Tuning an antibody against a bacterial virulence factor domain

The target is a bacterial virulence factor domain-containing protein, or possibly one domain of it: MPQLITIYWRDIPSQVIAKHGRKSAKVRLSARFQEAIDKAAMRAGRQGSDEYLEDWRRAYEDCGPDLEEKANTRAQALETQFSDDELKRYVKAKGLTPEANPNNTLIKSIQKK

The starting antibody Fv, numbered sequentially along each chain: VH: EVQLQQSGPELVKPGASVKVSCKASGYDSTSYFLYWVKQSHGKSLEWIGYINPLFGGASYNQKFKGKATLTVDKSSSTAFMHLNSLTSEDSAVYYCARMDPEMGLYADYWGQGTSVTVSS VL: DIVLTQSPASLAVSLGQRATISCKASQSVNENGAHHRNWYQQKPGQPPKLLIYADDFLDSAIPARFSGSGSGTDFTLNIHPVQEEDAATYYCQQSSKRTSTFGGGTKLEIK

Predicted complex (target, then binder):
Amino acid sequence: MPQLITIYWRDIPSQVIAKHGRKSAKVRLSARFQEAIDKAAMRAGRQGSDEYLEDWRRAYEDCGPDLEEKANTRAQALETQFSDDELKRYVKAKGLTPEANPNNTLIKSIQKK
Amino acid sequence: EVQLQQSGPELVKPGASVKVSCKASGYDSTSYFLYWVKQSHGKSLEWIGYINPLFGGASYNQKFKGKATLTVDKSSSTAFMHLNSLTSEDSAVYYCARMDPEMGLYADYWGQGTSVTVSS
Amino acid sequence: DIVLTQSPASLAVSLGQRATISCKASQSVNENGAHHRNWYQQKPGQPPKLLIYADDFLDSAIPARFSGSGSGTDFTLNIHPVQEEDAATYYCQQSSKRTSTFGGGTKLEIK
């Protein structure tokens, strides 16, 4: 079964991998994501080598066959979901999904794993 | 092209110290960790530790704490391993190798190795 | 401490046949759904070269005749069909965020 893998530092994504057996397609998100991860790690006090590595995680989901299309589509969706302002909110939250703003219905509707 | 260029061979006396360098080029060296690995002649590989060049934090195999010190100079994209109080058991080839922290703990590019020979 | 037991210590395989190299960890490491089990090839006078990472990811420059698999504490490297240039020593590795352990090596010869 083909799988779509999203790689996160805490809750900030960095890249997408679509994989089936020995074949894979990898898409690294734009540089602003790694910049946000670096800032969030610093803000969280997690910049030590062990601490930084501990917070990387992978999320797996089944996907259809066209690996390059699946990886690119997911990467594009992540680029759209995480505006520069949204990344700043993640940085302030130390890389974790920000708490909902009482008057911000968008944050309430995005509440997913 | 990714390259890790290590300093040349070292012949040293017991009790001395040595500093091995590893210069990175062809990639953004602050985005990858560096492993340091020991290989004694005819033997398997032992990891020594790794260092995050962006923040300068290092982690060590317990066996090498007090023996090895890892540092980086970001401005020159060069990592260093200092070995102290050398004995004949420290004679080995030492490698630096690049590690992608996002993809897992494996070394995708290796330096050419630095031979350290401790002889009385 | 995790110990990797690699077997066999050496093997000789006829050109075109299958070589199977086994690695057994004293305990497995599973970090956030990921197993950090890797394979390297080393020829005399050269540094190790990455073949397989994370059990079965093939490095893009590596021929498809190399494959990896793993389950629990056991993982294997398969080479089929074996070619002349595959004569080398192979090392398995299991890593955690704090430690890394290599197997003792398997020398492959082409007979």

All structures and changes in binding described here were predicted by computation, and none was measured.

1. The first mutant combined VH Ser59→His in CDR-H2 with VH Glu102→Ile in CDR-H3, and was a poorer predicted binder than the starting design. Ser59 had hydrogen-bonded to the target's Asp50, which the bulkier histidine only grazed, and VH Tyr50 lost its bond to that aspartate too. Glu102 had formed hydrogen bonds to the target's Ser14 and Gln15 and a salt bridge to its Arg28. Isoleucine could do neither, though it kept contact with the target's Trp56 and reached Ile7. The lost polar contacts at either site could explain the decline.

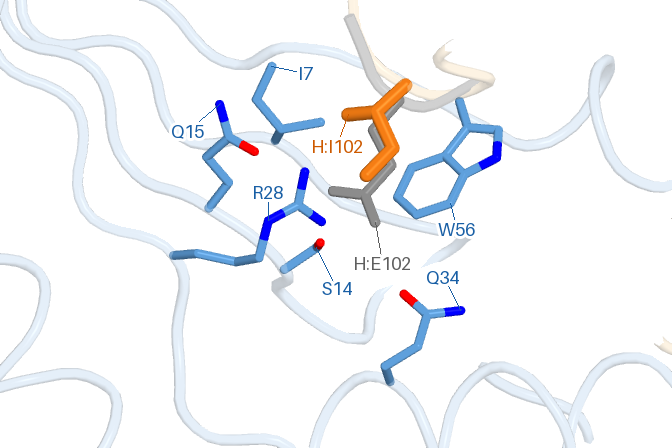
VH Glu102→Ile near the target's Ile7, Ser14, Gln15, Arg28 and Trp56, with the old side chain in gray, the new one in orange and target residues in blue. In every panel, a dashed line is a polar contact in that particular model; the discussion ignores those that don't recur across predictions.

2. Pairing VH Phe55→Ala with VH Glu102→Pro was predicted to impair binding. In CDR-H2, the phenylalanine ring had covered the target's Ala41, Met42 and Gln47, whereas alanine reached only Gln47. Proline lay against the target's Ile7 and Trp56 without replacing the glutamate's polar bonds. Uncovering a largely hydrophobic patch on a helix was a plausible cost, but the two swaps could not be separated.

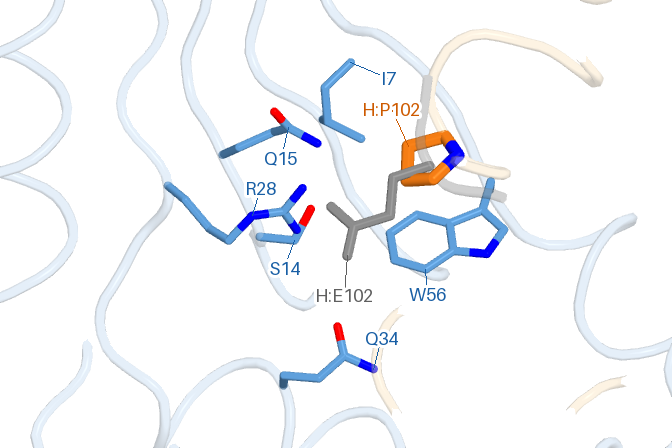
VH Glu102→Pro beside the target's Ile7, Ser14, Gln15, Arg28 and Trp56.

3. VH Gly57→Ser together with VH Glu102→Lys was superior by the score, and this mutant became the current lead. Glycine, in CDR-H2, had offered only a backbone hydrogen bond to the target's Ser49. Serine nestled against the target's Gly48 and Ser49 and bonded to the backbone of Gln47 and Ser49, a good use for a small hydroxyl where a loop runs into a helix. Lysine kept contact with the target's Trp56 but put a positive charge near Arg28, where a salt bridge had been. The serine's contacts offered the easier explanation, although neither swap was tested alone.

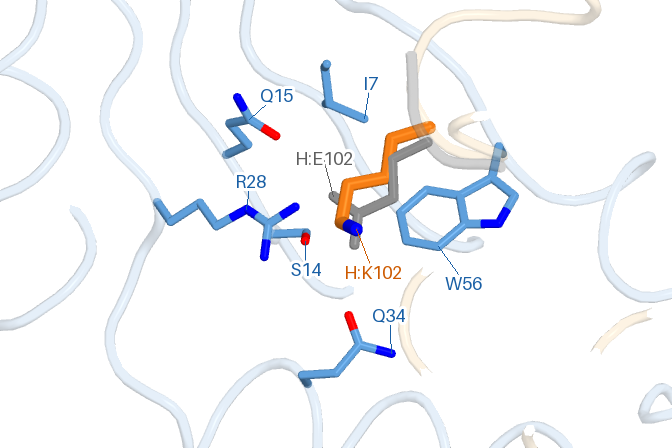
VH Glu102→Lys with the target's Ser14, Gln15, Arg28 and Trp56.

4. VL Asp56→Asn, in CDR-L2, was predicted to be neutral and was not kept. The aspartate had bridged to the target's Lys19 in the starting model but had no consistent partner in the current lead, and asparagine merely brushed the target's Arg22. The charge here seemed to matter little.

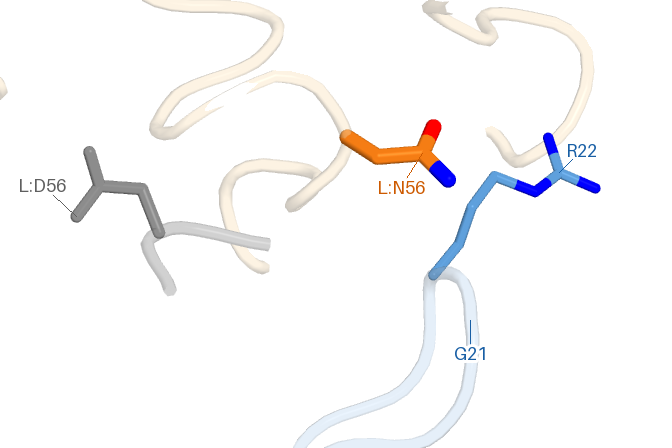
VL Asp56→Asn near the target's Gly21 and Arg22, with the old binder laid onto the new pose.

5. With VH Met103→Glu in CDR-H3, predicted binding was about the same, so methionine stayed. It had rested on Ile7 and Ile17 in the target's strands. Glutamate instead made a hydrogen bond to the target's Gln15 and a salt bridge to Lys26, while the backbone bond to the target's Arg58 survived. This surface has both greasy and polar groups, and the new polar contacts apparently made up for the lost hydrophobic ones.

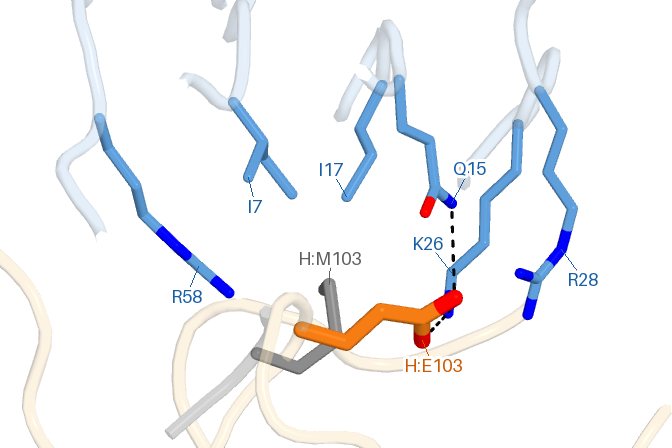
VH Met103→Glu among the target's Ile7, Gln15, Ile17, Lys26 and Arg58.

6. The single swap VH Leu54→Val, in CDR-H2, gave a better predicted binder and was carried forward. Leucine had pressed against the target's Asp38, which the shorter valine hardly reached. Elsewhere, VH Lys102 gained contact with the target's Gln15 and VH Met103 lost its backbone bond to Arg58. Drawing a greasy group back from a carboxylate may have helped, but the contacts gave no clear reason for the gain.

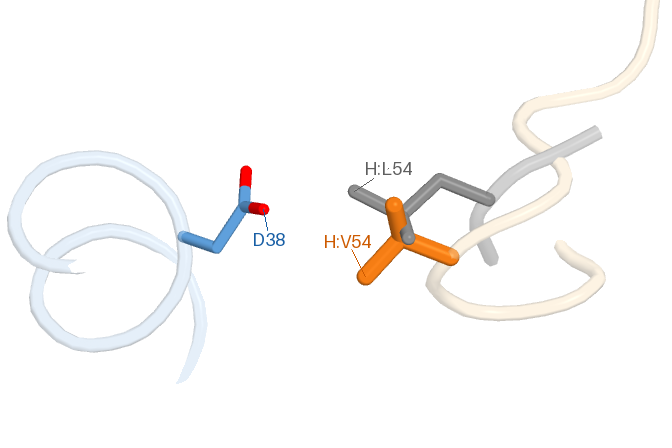
VH Leu54→Val next to the target's Asp38.

7. The next mutant added a hydroxyl to two rings, VH Phe33→Tyr in CDR-H1 and VL Phe57→Tyr in CDR-L2, and was inferior by the score. VH Phe33 had sat against Ser49, Tyr52 and Leu53 on a target helix. Tyrosine gained a hydrogen bond to the backbone of Ser49 but let go of Leu53. VL Tyr57 gave up the phenylalanine's contact with the target's Lys19 and only skimmed Lys26, to which VL Tyr53 lost its hydrogen bond. The new bond evidently did not offset the losses, and either swap could have been responsible.

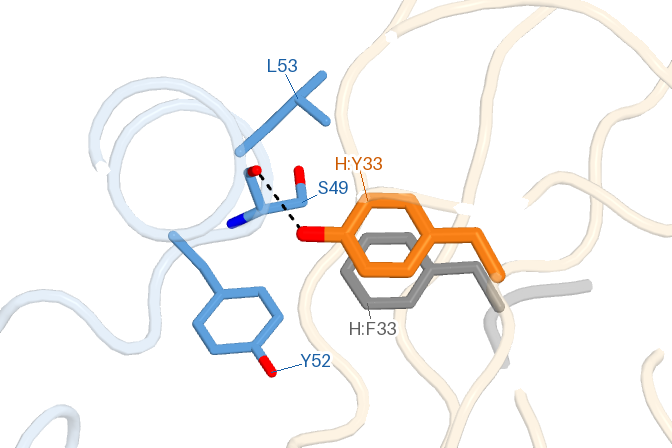
VH Phe33→Tyr against the target's Ser49, Tyr52 and Leu53.

8. Combining VH Phe33→Tyr with VH Tyr50→Asp was predicted to be deleterious. Tyr33 again bonded to the backbone of the target's Ser49, this time retaining Leu53. In CDR-H2, Tyr50 had lain against the target's Ser49 and Leu53 and hydrogen-bonded to its Asp50, while aspartate managed only a bond to Ser49. VL Arg98 also lost its salt bridge to the target's Glu54. Replacing a ring with a negative charge beside an acidic helix probably hurt, though Tyr33 may have shared the blame.

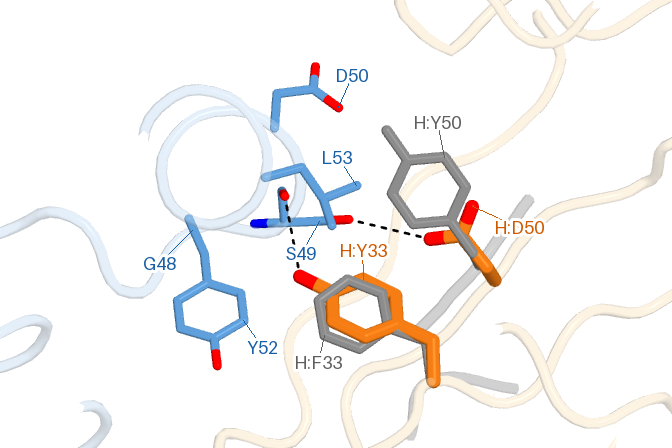
VH Phe33→Tyr and VH Tyr50→Asp by the target's Ser49, Asp50, Tyr52 and Leu53.

9. VH Ser31→Asn in CDR-H1 plus VH Gly104→Ala in CDR-H3 was predicted to improve binding, and both swaps joined the current lead. Asparagine leaned on the target's Arg28, where serine had made a hydrogen bond. Alanine lightly touched the target's Arg58, while glycine had made no lasting contact. Nearby, VH Lys102 bonded to the target's Ser14, VH Met103 regained its backbone bond to Arg58, and VH Leu105 settled against Leu53. Alanine restricts a backbone more than glycine does and may have steadied the loop, but its share of the gain was not isolated.

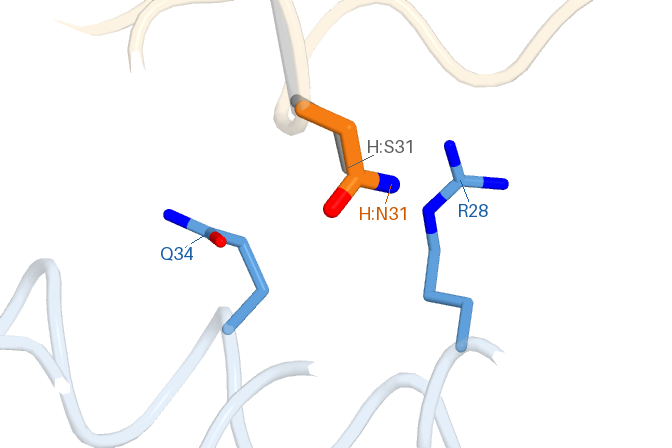
VH Ser31→Asn near the target's Arg28 and Gln34.

10. A mutant carrying VH Ser29→Phe and VH Leu105→Phe was a poorer predicted binder. Position 29, in CDR-H1, did not engage the target with either side chain. At 105, in CDR-H3, the ring met the target's Leu53 just as leucine had, while VH Met103 lost its backbone bond to the target's Arg58. The added bulk found no new partner and may have nudged the loop.

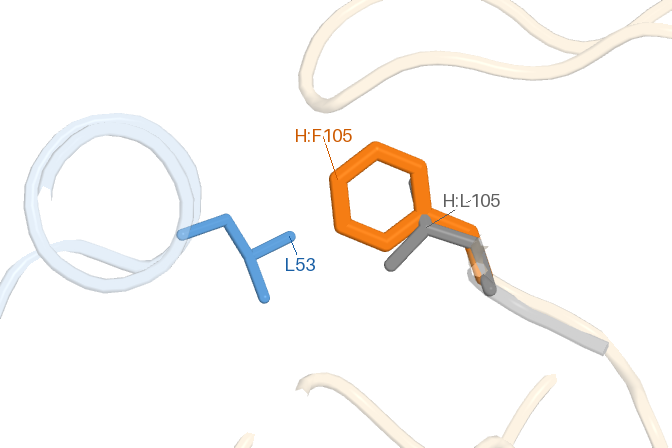
VH Leu105→Phe beside the target's Leu53.

11. VH Asn52→Val with VH Tyr106→Ala was far inferior by the score. In CDR-H2, asparagine had only brushed the target's Ser49 and Tyr52, and valine pressed against both. Around it, VH Phe33 lost contact with the target's Ser49, and VH Ser57 traded its backbone bond to that residue for one made by its side chain. In CDR-H3, alanine gave up the tyrosine's faint contact with the target's Lys26. The rearrangement around Ser49 suggested that the branched valine disturbed a close fit.

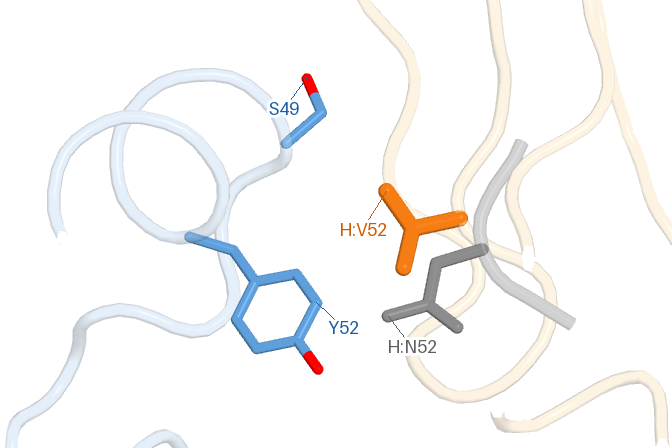
VH Asn52→Val at the target's Ser49 and Tyr52.

12. On its own, VH Tyr106→Ala was predicted to be neutral, and the current lead was unchanged. The glancing contact with the target's Lys26 vanished. VH Met103 lost its hold on the target's Arg58, while VH Pro101 picked up Leu53 and Trp56. Since the tyrosine appeared dispensable, VH Asn52→Val was the likely cause of the previous mutant's large drop.

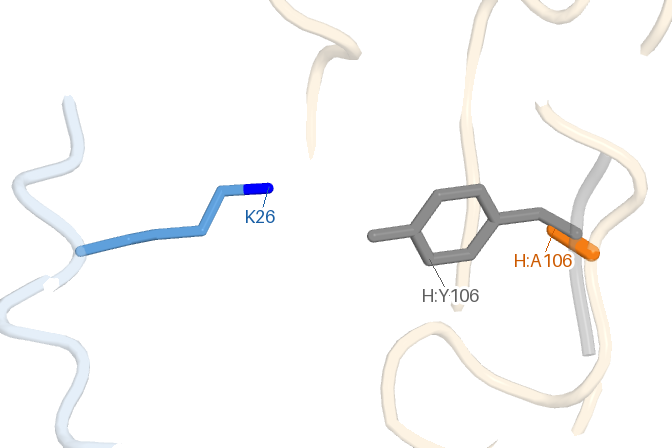
VH Tyr106→Ala near the target's Lys26.

13. Making VH Leu105→Phe alongside VL Ser100→Trp was predicted to impair binding. The phenylalanine again reached only the target's Leu53, and position 100, in CDR-L3, stayed clear of the target before and after. VH Lys102 lost its bond to the target's Ser14, and the bonding of VH Ser57 to Ser49 shifted. Both mutants with Phe105 had now fallen short, though each also carried a large new side chain that could have acted indirectly.

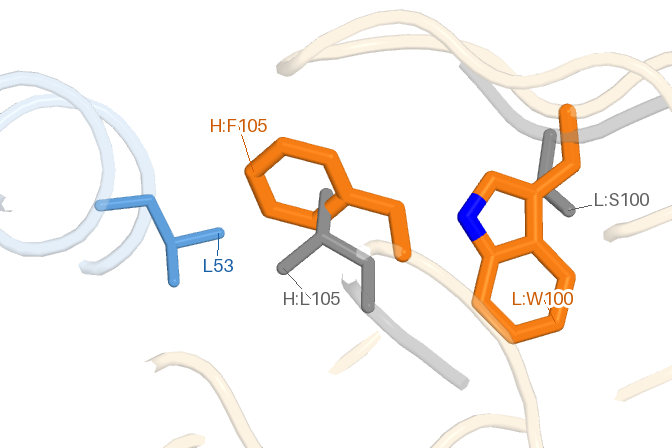
VH Leu105→Phe and VL Ser100→Trp, shown with the target's Leu53.

14. The combination of VH Asn52→Val and VL Phe57→Met was a much poorer predicted binder. Methionine kept the ring's contact with the target's Lys19 but not with Ile5. Valine again pushed up against the target's Ser49 and Tyr52, VH Phe33 came away from Ser49, and the hydrogen bonds of VH Ser57 were rearranged. The repeated pattern pointed to the valine, leaving the methionine's effect uncertain.

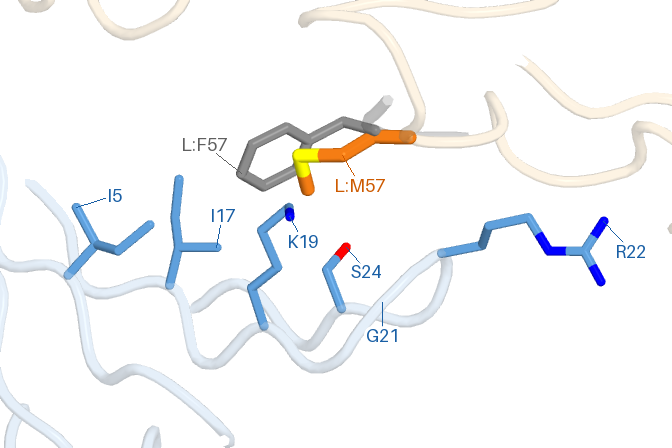
VL Phe57→Met near the target's Ile5, Ile17 and Lys19.

15. Two CDR-H3 swaps, VH Met103→Ile and VH Tyr106→Thr, were together predicted to be deleterious. Methionine had spanned the target's Ile7, Ile17 and Arg58 and bonded to Arg58 through its backbone, whereas isoleucine just grazed that arginine. Threonine lost the light touch on the target's Lys26. As alanine had been tolerated at 106, position 103 was the likelier cause. Methionine and glutamate both extend without branching near the backbone, so isoleucine may have lacked the reach or flexibility.

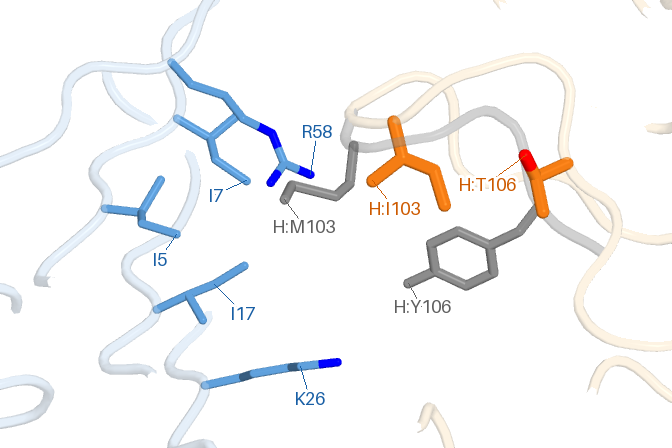
VH Met103→Ile and VH Tyr106→Thr with the target's Ile7, Ile17, Lys26 and Arg58.

16. VH Asn52→Val paired with VH Lys102→Tyr was predicted to impair binding severely. Tyrosine lay against the target's Ile7, Gln15 and Trp56, removing the like charge near Arg28 but also the hydrogen bond to Ser14. Valine once more moved onto the target's Ser49 and Tyr52, and VH Phe33 and VH Ser57 lost contacts with Ser49. Every mutant with this valine had dropped sharply, so little could be inferred about the tyrosine.

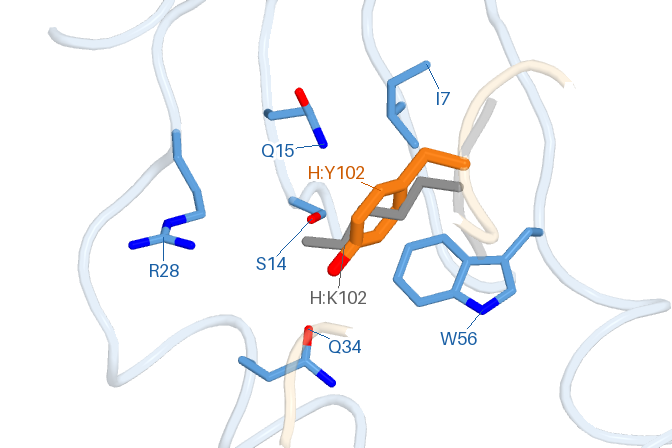
VH Lys102→Tyr among the target's Ile7, Ser14, Gln15, Arg28 and Trp56.

The best design overall was mutant 9, a far better predicted binder than the start, with a confidently modelled interface. It carried VH Ser31→Asn, Leu54→Val, Gly57→Ser, Glu102→Lys and Gly104→Ala, with VL unchanged.

Its sequence: VH: EVQLQQSGPELVKPGASVKVSCKASGYDSTNYFLYWVKQSHGKSLEWIGYINPVFGSASYNQKFKGKATLTVDKSSSTAFMHLNSLTSEDSAVYYCARMDPKMALYADYWGQGTSVTVSS VL: DIVLTQSPASLAVSLGQRATISCKASQSVNENGAHHRNWYQQKPGQPPKLLIYADDFLDSAIPARFSGSGSGTDFTLNIHPVQEEDAATYYCQQSSKRTSTFGGGTKLEIK

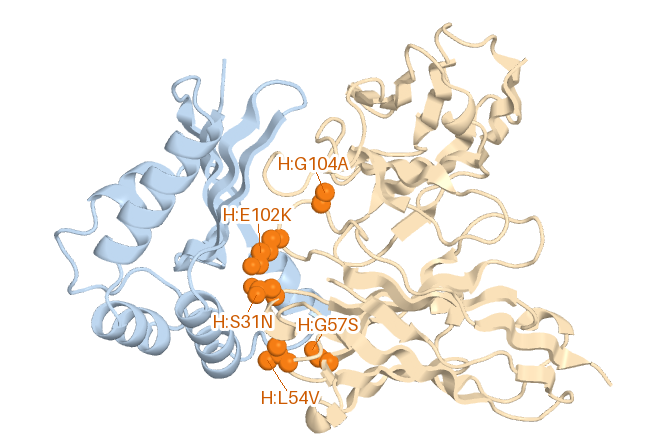
The final complex, with the target in pale blue, the binder in pale orange and side chains that differ from the start as orange spheres.

For this target, the predictions favor a close fit around the stretch from Gln47 to Leu53. That meant rings at VH Phe33, Tyr50 and Phe55, small hydroxyls at VH Ser57 and Ser59, and leucine at VH 105 against the target's Leu53. Asparagine was preferred at VH 52, and valine over leucine at VH 54, beside the target's Asp38.

On the target's strands, they favor long, flexible side chains: lysine at VH 102 against Ile7 and Trp56, and methionine or glutamate at VH 103, with alanine next door at 104. VH Asn31 and Tyr32 met the target's Arg28, and VL Phe57 covered its Ile5 and Lys19. A salt bridge from VH 102 to Arg28 was not essential, and VL 56 and VH 106 each tolerated a swap.

The clearest thing to avoid is valine at VH 52. With less certainty, because the swaps came in pairs, the predictions also argue against tyrosine at VH 33, an acid at VH 50, shrinking the ring at VH 55, isoleucine at VH 103, and extra bulk at VH 59 or 105.